The target is a glycosyltransferase from Alphaproteobacteria.

Target sequence: MQADQHLIVMVKFPAAGRVKTRLAKDIGRVAAAWWFRHQVRSLLRRLDDPRWQIWLSVAPDTALESSVWPLHFPRISQGQGDLGARMRGAFEALPKGRACLIGGDIPSVEKAHISEAFAALGRHEAVFGPATDGGFWLTGFRRTRPLPPQLFEGVRWSSAQTLSDCLATLQGQSCGLVAELSDVDTARDLPKP

Starting minibinder sequence: SEERERRRLRRRIYRIARRIAKATGRNPKAVERFFKRIMRTMSLSELRDLLRFLEAELAELAQ

Structure prediction before any mutation:
């Protein structure tokens, strides 16, 4: 069975001034864009595993076929709308099977974290990986039934309430939590030497 | 040798990054610390890619 587990990595074209804008204040927009591209490429290499199929959910739609990302991963457009609409669209675009979704800028994620999330979907209909700031670094669904009709609606994105708001939209689907992680968003959050 | 090439690339990257920082009103030492951290784990090809990227940025600033 080639792929009954799908890993969506949300990526966007690394345009200067549009990625890592907080880091850009410290090191400049061009260097920040380069670093973003480098981190996403490194992440994709690190997470490539025969236990799951990586899918790139690409923004903007005009960058869907850009060679900035490895061409051998299947791609889907993020489309329009807020983060919730884009994530829901990504889950709905995939073949059958369990699916997990992460952002492209989480340098601490390893294969073991992804494997744990897929294992949790054996016991739960949904999974979240909490972030230390009240958000999440991973969300996933077993997808043995349709996603909740109002999934991700009304969520306060980029806030301390993001995860709790998302959980409220699950409408009775059971949910597991996996490892809590933090993201790098400023120079002080970079790995130590 | 590979280690000699790494030292050469690192020195060039530091020099150019500091010049770009000065030209754009940023703290050169903070920028150098960032690059020192990230270069610890880079391959030679990644170091060369970073150098080409910074050289292009510096040339753009010189107008």
């Amino acid at each position: 069975m080639q792929a009954d587990q799908h890993l969506i990595v949300m990526v966007k074209f690394p345009a200067a001034g549009r990625v890592k804008t907080r880091l850009a204040k410290d090191i400049g927009r061009v260097a920040a864009a380069w670093w973003f591209r480098h981190q996403v490429r490194s992440l994709l290499r690190r997470l490539d595993d025969p236990r799951w199929q990586i899918w790139l959910s690409v923004a903007p739609d005009t960058a869907l076929e850009s060679s900035v990302w490895p061409l051998h991963f299947p791609r889907i457009s993020q489309g329009q709308g807020d983060l919730g609409a884009r994530m829901r669209g990504a889950f709905e675009a995939l073949p059958k099977g369990r699916a997990c979704l992460i952002g492209g800028d989480i340098p601490s994620v390893e294969k073991a974290h992804i494997s744990e999330a897929f294992a949790a979907l054996g016991r739960h209909e949904a999974v979240f990986g909490p972030a230390t700031d009240g958000g999440f670094w991973l969300t996933g669904f077993r997808r043995t039934r349709p996603l909740p009709p109002q999934l991700f609606e009304g969520v306060r994105w980029s806030s301390a309430q993001t995860l709790s708001d998302c959980l409220a939209t699950l409408q009775g689907q059971s949910c597991g939590l996996v490892a809590e992680l933090s993201d790098v968003d400023t120079a002080r959050d970079l790995p130590k030497p | 040798s590979e280690e000699r090439e790494r030292r050469r690339l690192r020195r060039r990257i530091y020099r150019i990054a500091r010049r770009i920082a000065k030209a754009t009103g940023r703290n050169p030492k903070a920028v150098e610390r960032f690059f020192k951290r990230i270069m610890r784990t880079m391959s030679l090809s990644e170091l060369r890619d970073l150098l080409r990227f910074l050289e292009a940025e510096l040339a753009e600033l010189a107008q």

All structures and effects described here were computed, and none has been confirmed by experiment.

The first variant combined L50F and E57L in helix 3 of the binder and was predicted to bind more weakly than the starting design. Neither molecule could be placed reliably on the target, so no contact explained the difference. The starting design remained the parent sequence.

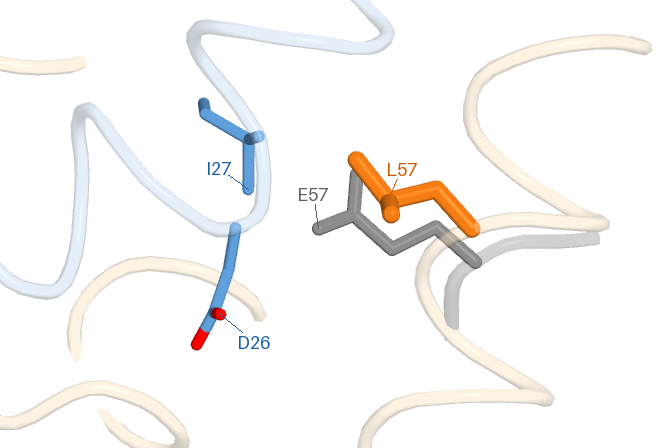
E57L near target D26 and I27, with the old binder laid onto the new pose, the old side chain in gray, the new one in orange and target residues in blue. Each close-up shows one of several predicted models, with close polar atoms joined by dashes; the text goes by what most predictions agree on, which may be fewer bonds.

With V31A in helix 2 and F53L in helix 3, predicted affinity was essentially unchanged. Both substitutions trimmed hydrophobic side chains, but the binding pose stayed uncertain, and neither was kept.

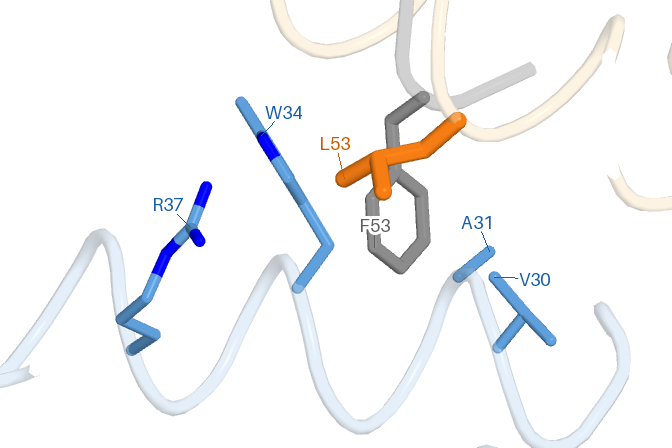
F53L with target V30, A31, W34 and R37.

T24E, in helix 1, was predicted to boost binding greatly. Where the threonine version had no dependable pose, E24 settled against target G28, R29 and V30 and hydrogen-bonded to the backbone of the latter two. Exposed backbone NH groups near the start of a helix are good partners for a carboxylate, and glutamate probably had the reach to anchor the binder there. This variant became the parent sequence.

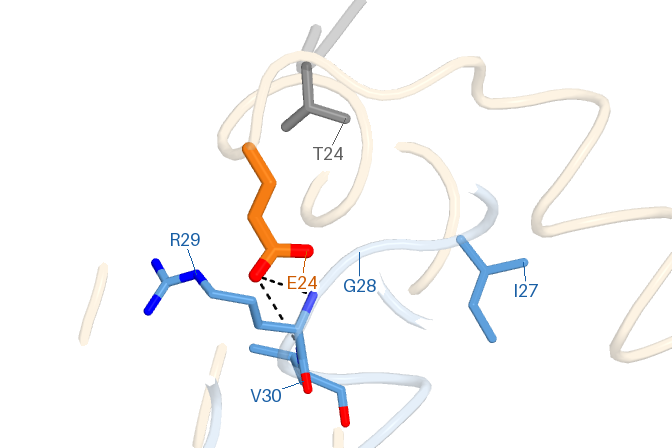
T24E with target I27, G28, R29 and V30.

Predicted affinity fell sharply with F35L in helix 2. F35 had rested against target A31 and W34, whereas leucine made no lasting contact. Binder E24 also lost its packing against target V30, and binder V31 against target I27. New hydrogen bonds from binder R26 to the backbone of target A24 and K25 did not compensate. The aromatic ring seemed necessary to seat this face of the binder, and F35 stayed.

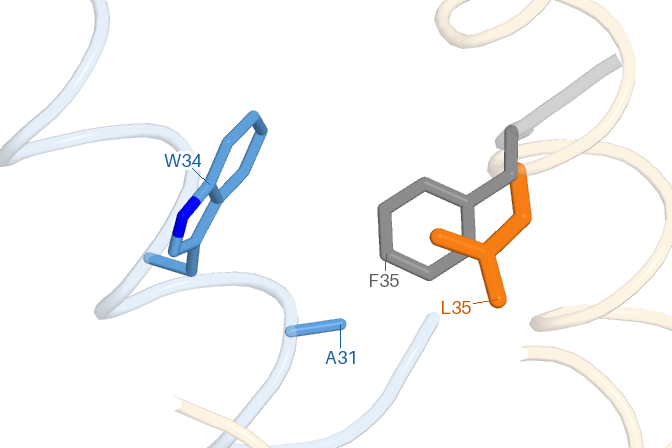
F35L with target A31 and W34.

Together, I38A and R40K in helix 2 were predicted to strengthen binding. Alanine retained the isoleucine's contacts with target W34, W35 and P191, while lysine gave up the arginine's marginal contact with target P193. Binder F34 gained contacts with target A31 and W34. A smaller residue at 38 may have let the neighboring ring move closer, though neither substitution was tested alone. Both entered the parent sequence.

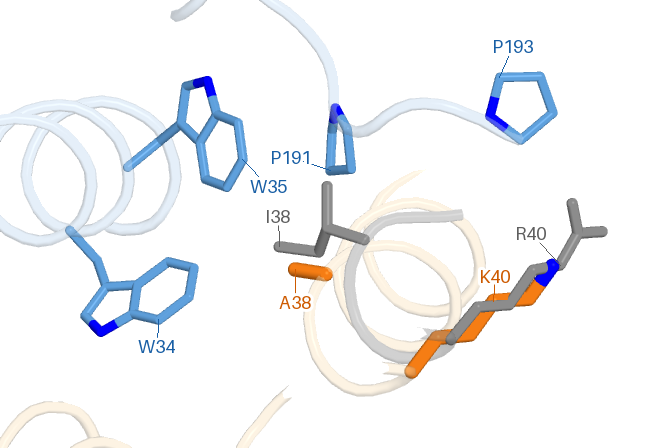
I38A and R40K with target W34, W35, P191 and P193.

R26Q, in the loop after helix 1, and L50A, in helix 3, left predicted binding about where it was. Glutamine lacked the arginine's hydrogen bonds to the backbone of target A24 and K25, but lay against target I27 as well as G28. A50 still touched target W34, which binder M39 now reached too. Those hydrogen bonds and the full bulk of L50 appeared dispensable in this combination, but the pair was not adopted.

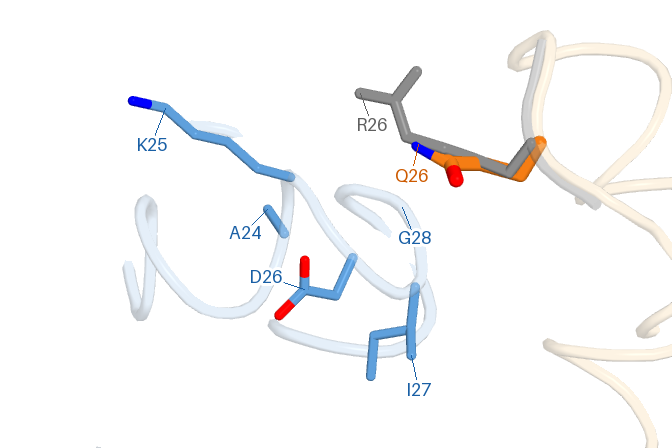
R26Q with target A24, K25, D26, I27 and G28.

Y14E in helix 1 made no appreciable difference to predicted affinity. Neither tyrosine nor glutamate had a persistent contact with the target, which probably explains why so different a side chain was tolerated. The parent sequence kept Y14.

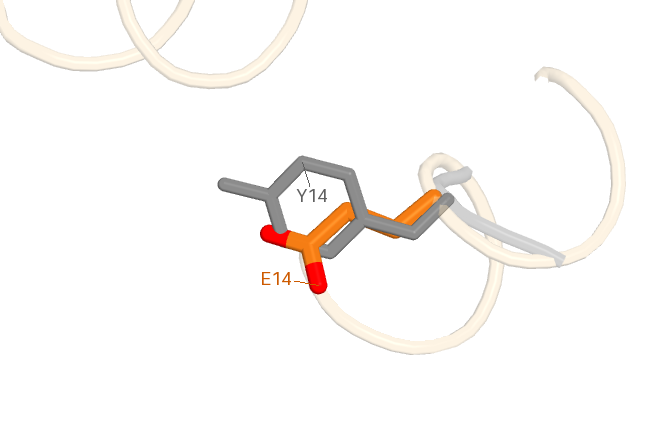
Y14E, with no target residue close enough to be drawn.

A variant carrying F34A and F53L was predicted to bind far more weakly. In the parent sequence, binder F34 had nestled among target I27, A31, W34, W35 and P191, and F53 had covered target W34 and R37. Without these rings, the binder no longer had a well-defined pose. Their hydrophobic surface was probably central to the interface, although the loss could not be divided between them. Both phenylalanines were retained.

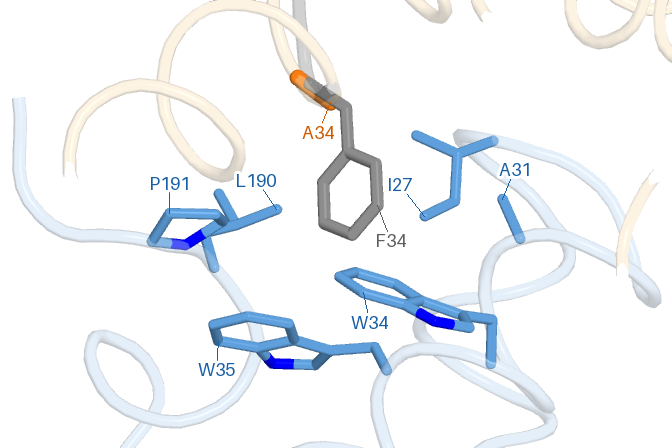
F34A with target I27, A31, W34, W35, L190 and P191, the variant laid onto the earlier design's pose.

Pairing I20L in helix 1 with F53E was expected to reduce affinity. I20 had sat against target V30, which leucine only grazed. E53 traded the ring's packing against target W34 and R37 for salt bridges with target R37 and R41, while binder D49 lost its own bridges to those arginines. The variant thus seemed to relocate charge pairs while giving up hydrophobic contact, and it was set aside.

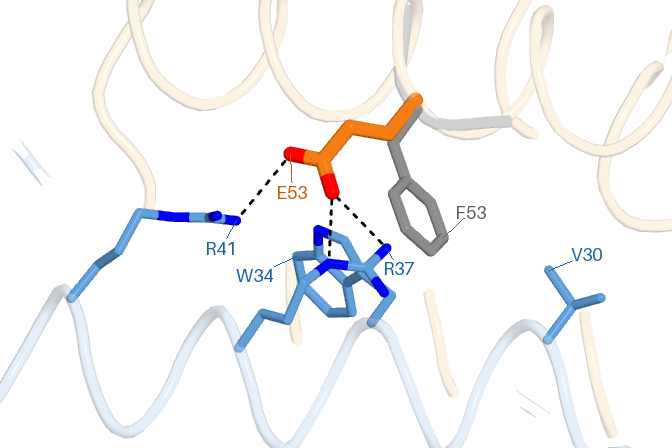
F53E with target V30, W34, R37 and R41.

Predicted affinity rose with the two loop substitutions R26I and M42L. Isoleucine gave up the arginine's backbone hydrogen bonds and lay against target I27 and G28. Leucine kept the methionine's contacts with target W34 and H38. Both new side chains are nonpolar and less flexible than the old ones, which may have suited these surfaces, but their separate contributions were unknown. This variant became the parent sequence.

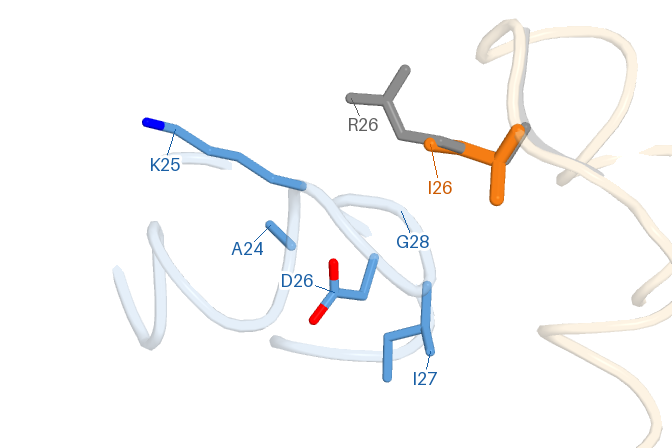
R26I with target A24, K25, D26, I27 and G28.

The combination of E24D and F34L was predicted to diminish binding. Aspartate, one methylene shorter than glutamate, formed a salt bridge with target R29 but lost the backbone hydrogen bonds and the packing along target G28 to V30. L34 touched only target W35, where phenylalanine had also reached I27, A31 and W34. Binder A38 lost contact with target W35, and binder F53 with target A33. Preserving charge and hydrophobicity was apparently not enough without length and shape, and the pair was dropped.

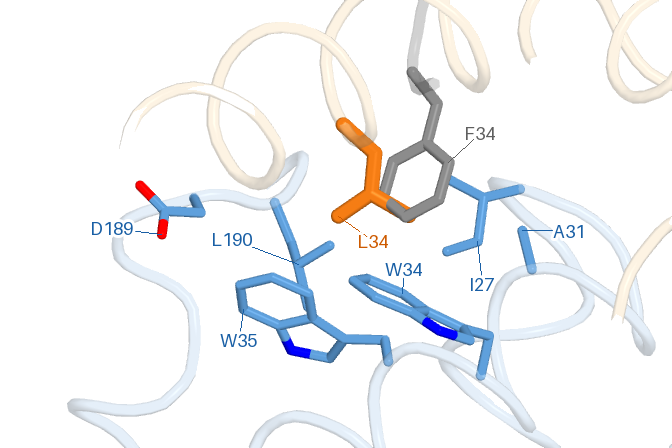
F34L with target I27, A31, W34, W35, D189 and L190.

I26W with E57N, in helix 3, was predicted to weaken binding. Tryptophan added target K25 to the isoleucine's contacts with I27 and G28, asparagine touched target V30 as glutamate had, and binder F34 gained target L190. These contacts did not account for the decline, a reminder that touching more residues need not mean a better fit. The parent sequence was unchanged.

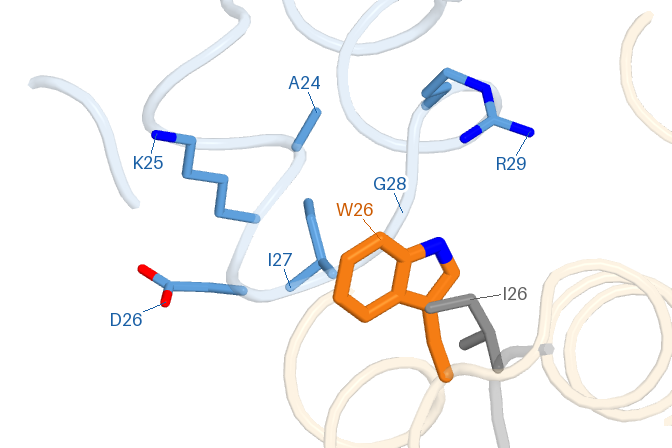
I26W with target A24, K25, D26, I27, G28 and R29.

D49T and L50E, side by side in helix 3, were expected to reduce affinity severely. In the parent sequence D49 had only brushed target R41, while L50 leaned on target W34, and the variant could not be positioned with any certainty. Placing a carboxylate in a hydrophobic contact was a plausible cause, though removing D49 may have contributed. Neither substitution was carried forward.

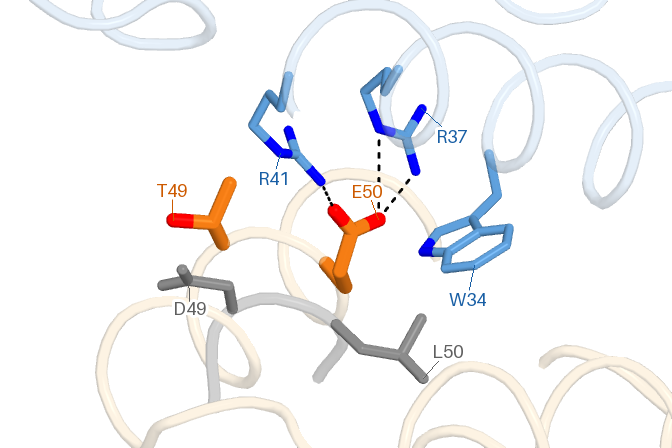
L50E and D49T with target W34, R37 and R41.

Predicted binding held roughly steady with A30I and V31I in helix 2. Binder position 30 still only skimmed target D26 and I27, position 31 still met target I27, and binder A38 lost its contact with target W35. The added bulk found no new partners, and the parent sequence stood.

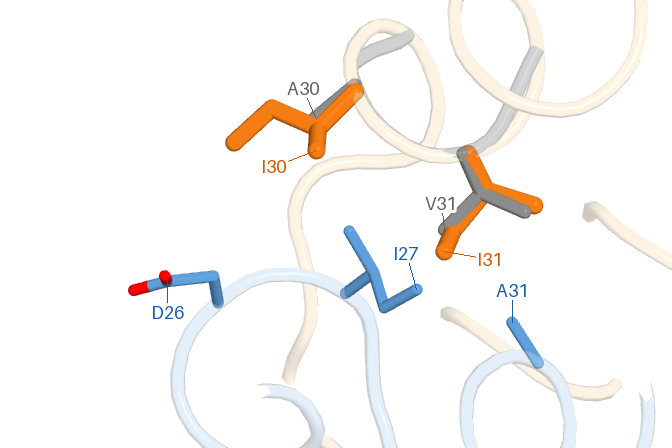
V31I and A30I with target D26, I27 and A31, the old binder laid onto the new pose.

L50W on its own was predicted to weaken binding markedly. The tryptophan touched target W34 as leucine had, but binder F34 lost target A31 and W34, and binder A38 lost target W34. The large indole probably crowded helix 2 away from the target. Since alanine had been tolerated here alongside R26Q, excess size looked more harmful than a small side chain. L50 was kept.

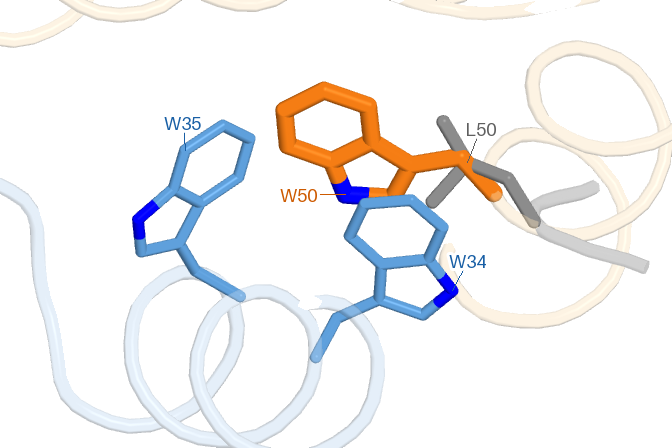
L50W with target W34 and W35.

The variant with I20L and E24P was predicted to bind much more weakly. I20 and E24 had both contacted target V30, with E24 also supplying the backbone hydrogen bonds, and no reliable pose survived their replacement. Proline cannot make those side-chain bonds and may distort the end of helix 1. It was the likelier cause, since an earlier variant containing I20L had kept its pose. The pair was discarded.

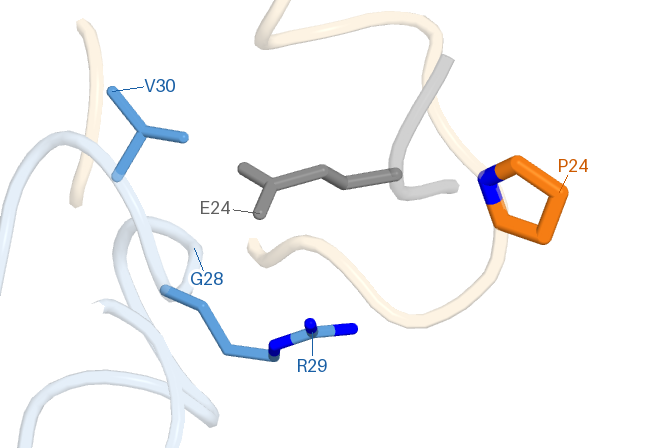
E24P with target G28, R29 and V30, the variant laid onto the earlier design's pose.

F53Y and E57K had little effect on predicted affinity. Tyrosine kept the ring's contacts with target V30, W34 and R37, lost target A33, and added hydrogen bonds to the backbone of target V30 and W34. Lysine touched target V30 much as glutamate had, despite its opposite charge. The new bonds may only have repaid the cost of taking a hydroxyl out of water, and the parent sequence was retained.

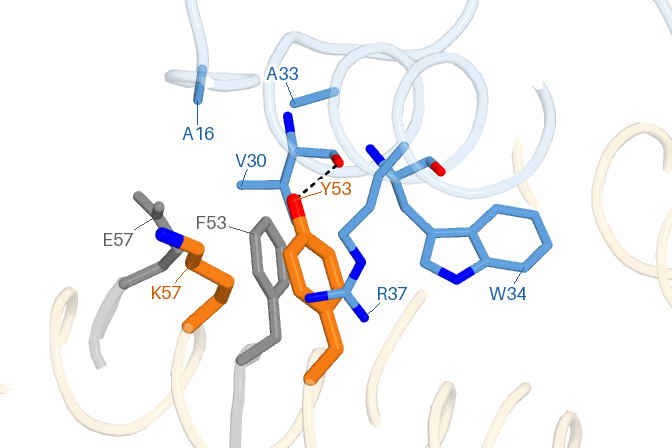
F53Y and E57K with target A16, V30, A33, W34 and R37.

The best design overall carried T24E, R26I, I38A, R40K and M42L. It had a confidently modelled interface and was predicted to bind far more tightly than the starting design.

Final sequence: SEERERRRLRRRIYRIARRIAKAEGINPKAVERFFKRAMKTLSLSELRDLLRFLEAELAELAQ

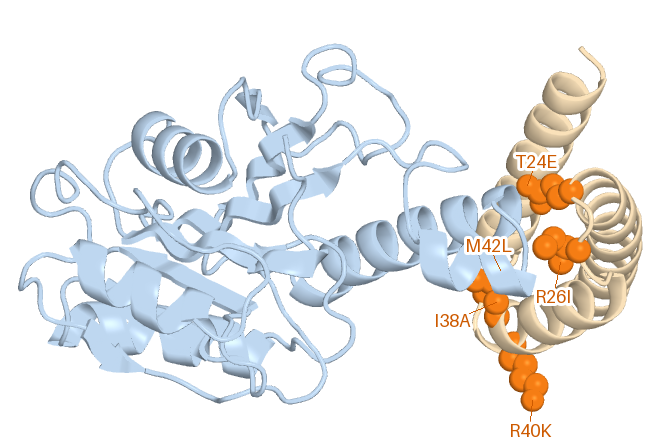
The whole final complex, with the target in pale blue, the binder in pale orange and the side chains that differ from the start as orange spheres.

The predictions favored a binder that combined a polar anchor with a close hydrophobic fit around target W34. The anchor was glutamate at binder position 24, hydrogen-bonded to the backbone of target R29 and V30. The hydrophobic surface came from phenylalanines at binder positions 34 and 35 and an aromatic ring at 53, with the clearest evidence for F35. Around them, the favored design had a small residue at 38 and leucines at 42 and 50, all touching target W34. Binder I26 and V31 covered target I27, binder I20 met target V30, and binder E46 formed a salt bridge with target R45, although that bridge was never tested. Binder position 14 tolerated a very different side chain, and 30, 31 and 57 accepted changes made in pairs.

The predictions argued against leucine at binder position 35 and tryptophan at 50. With less certainty, because the substitutions came in pairs, they also disfavored aspartate or proline at 24, smaller side chains at 34, tryptophan at 26 and glutamate at 50 or 53. Extra salt bridges or hydrogen bonds did not make up for predicted losses in the anchor or in the packing around target W34.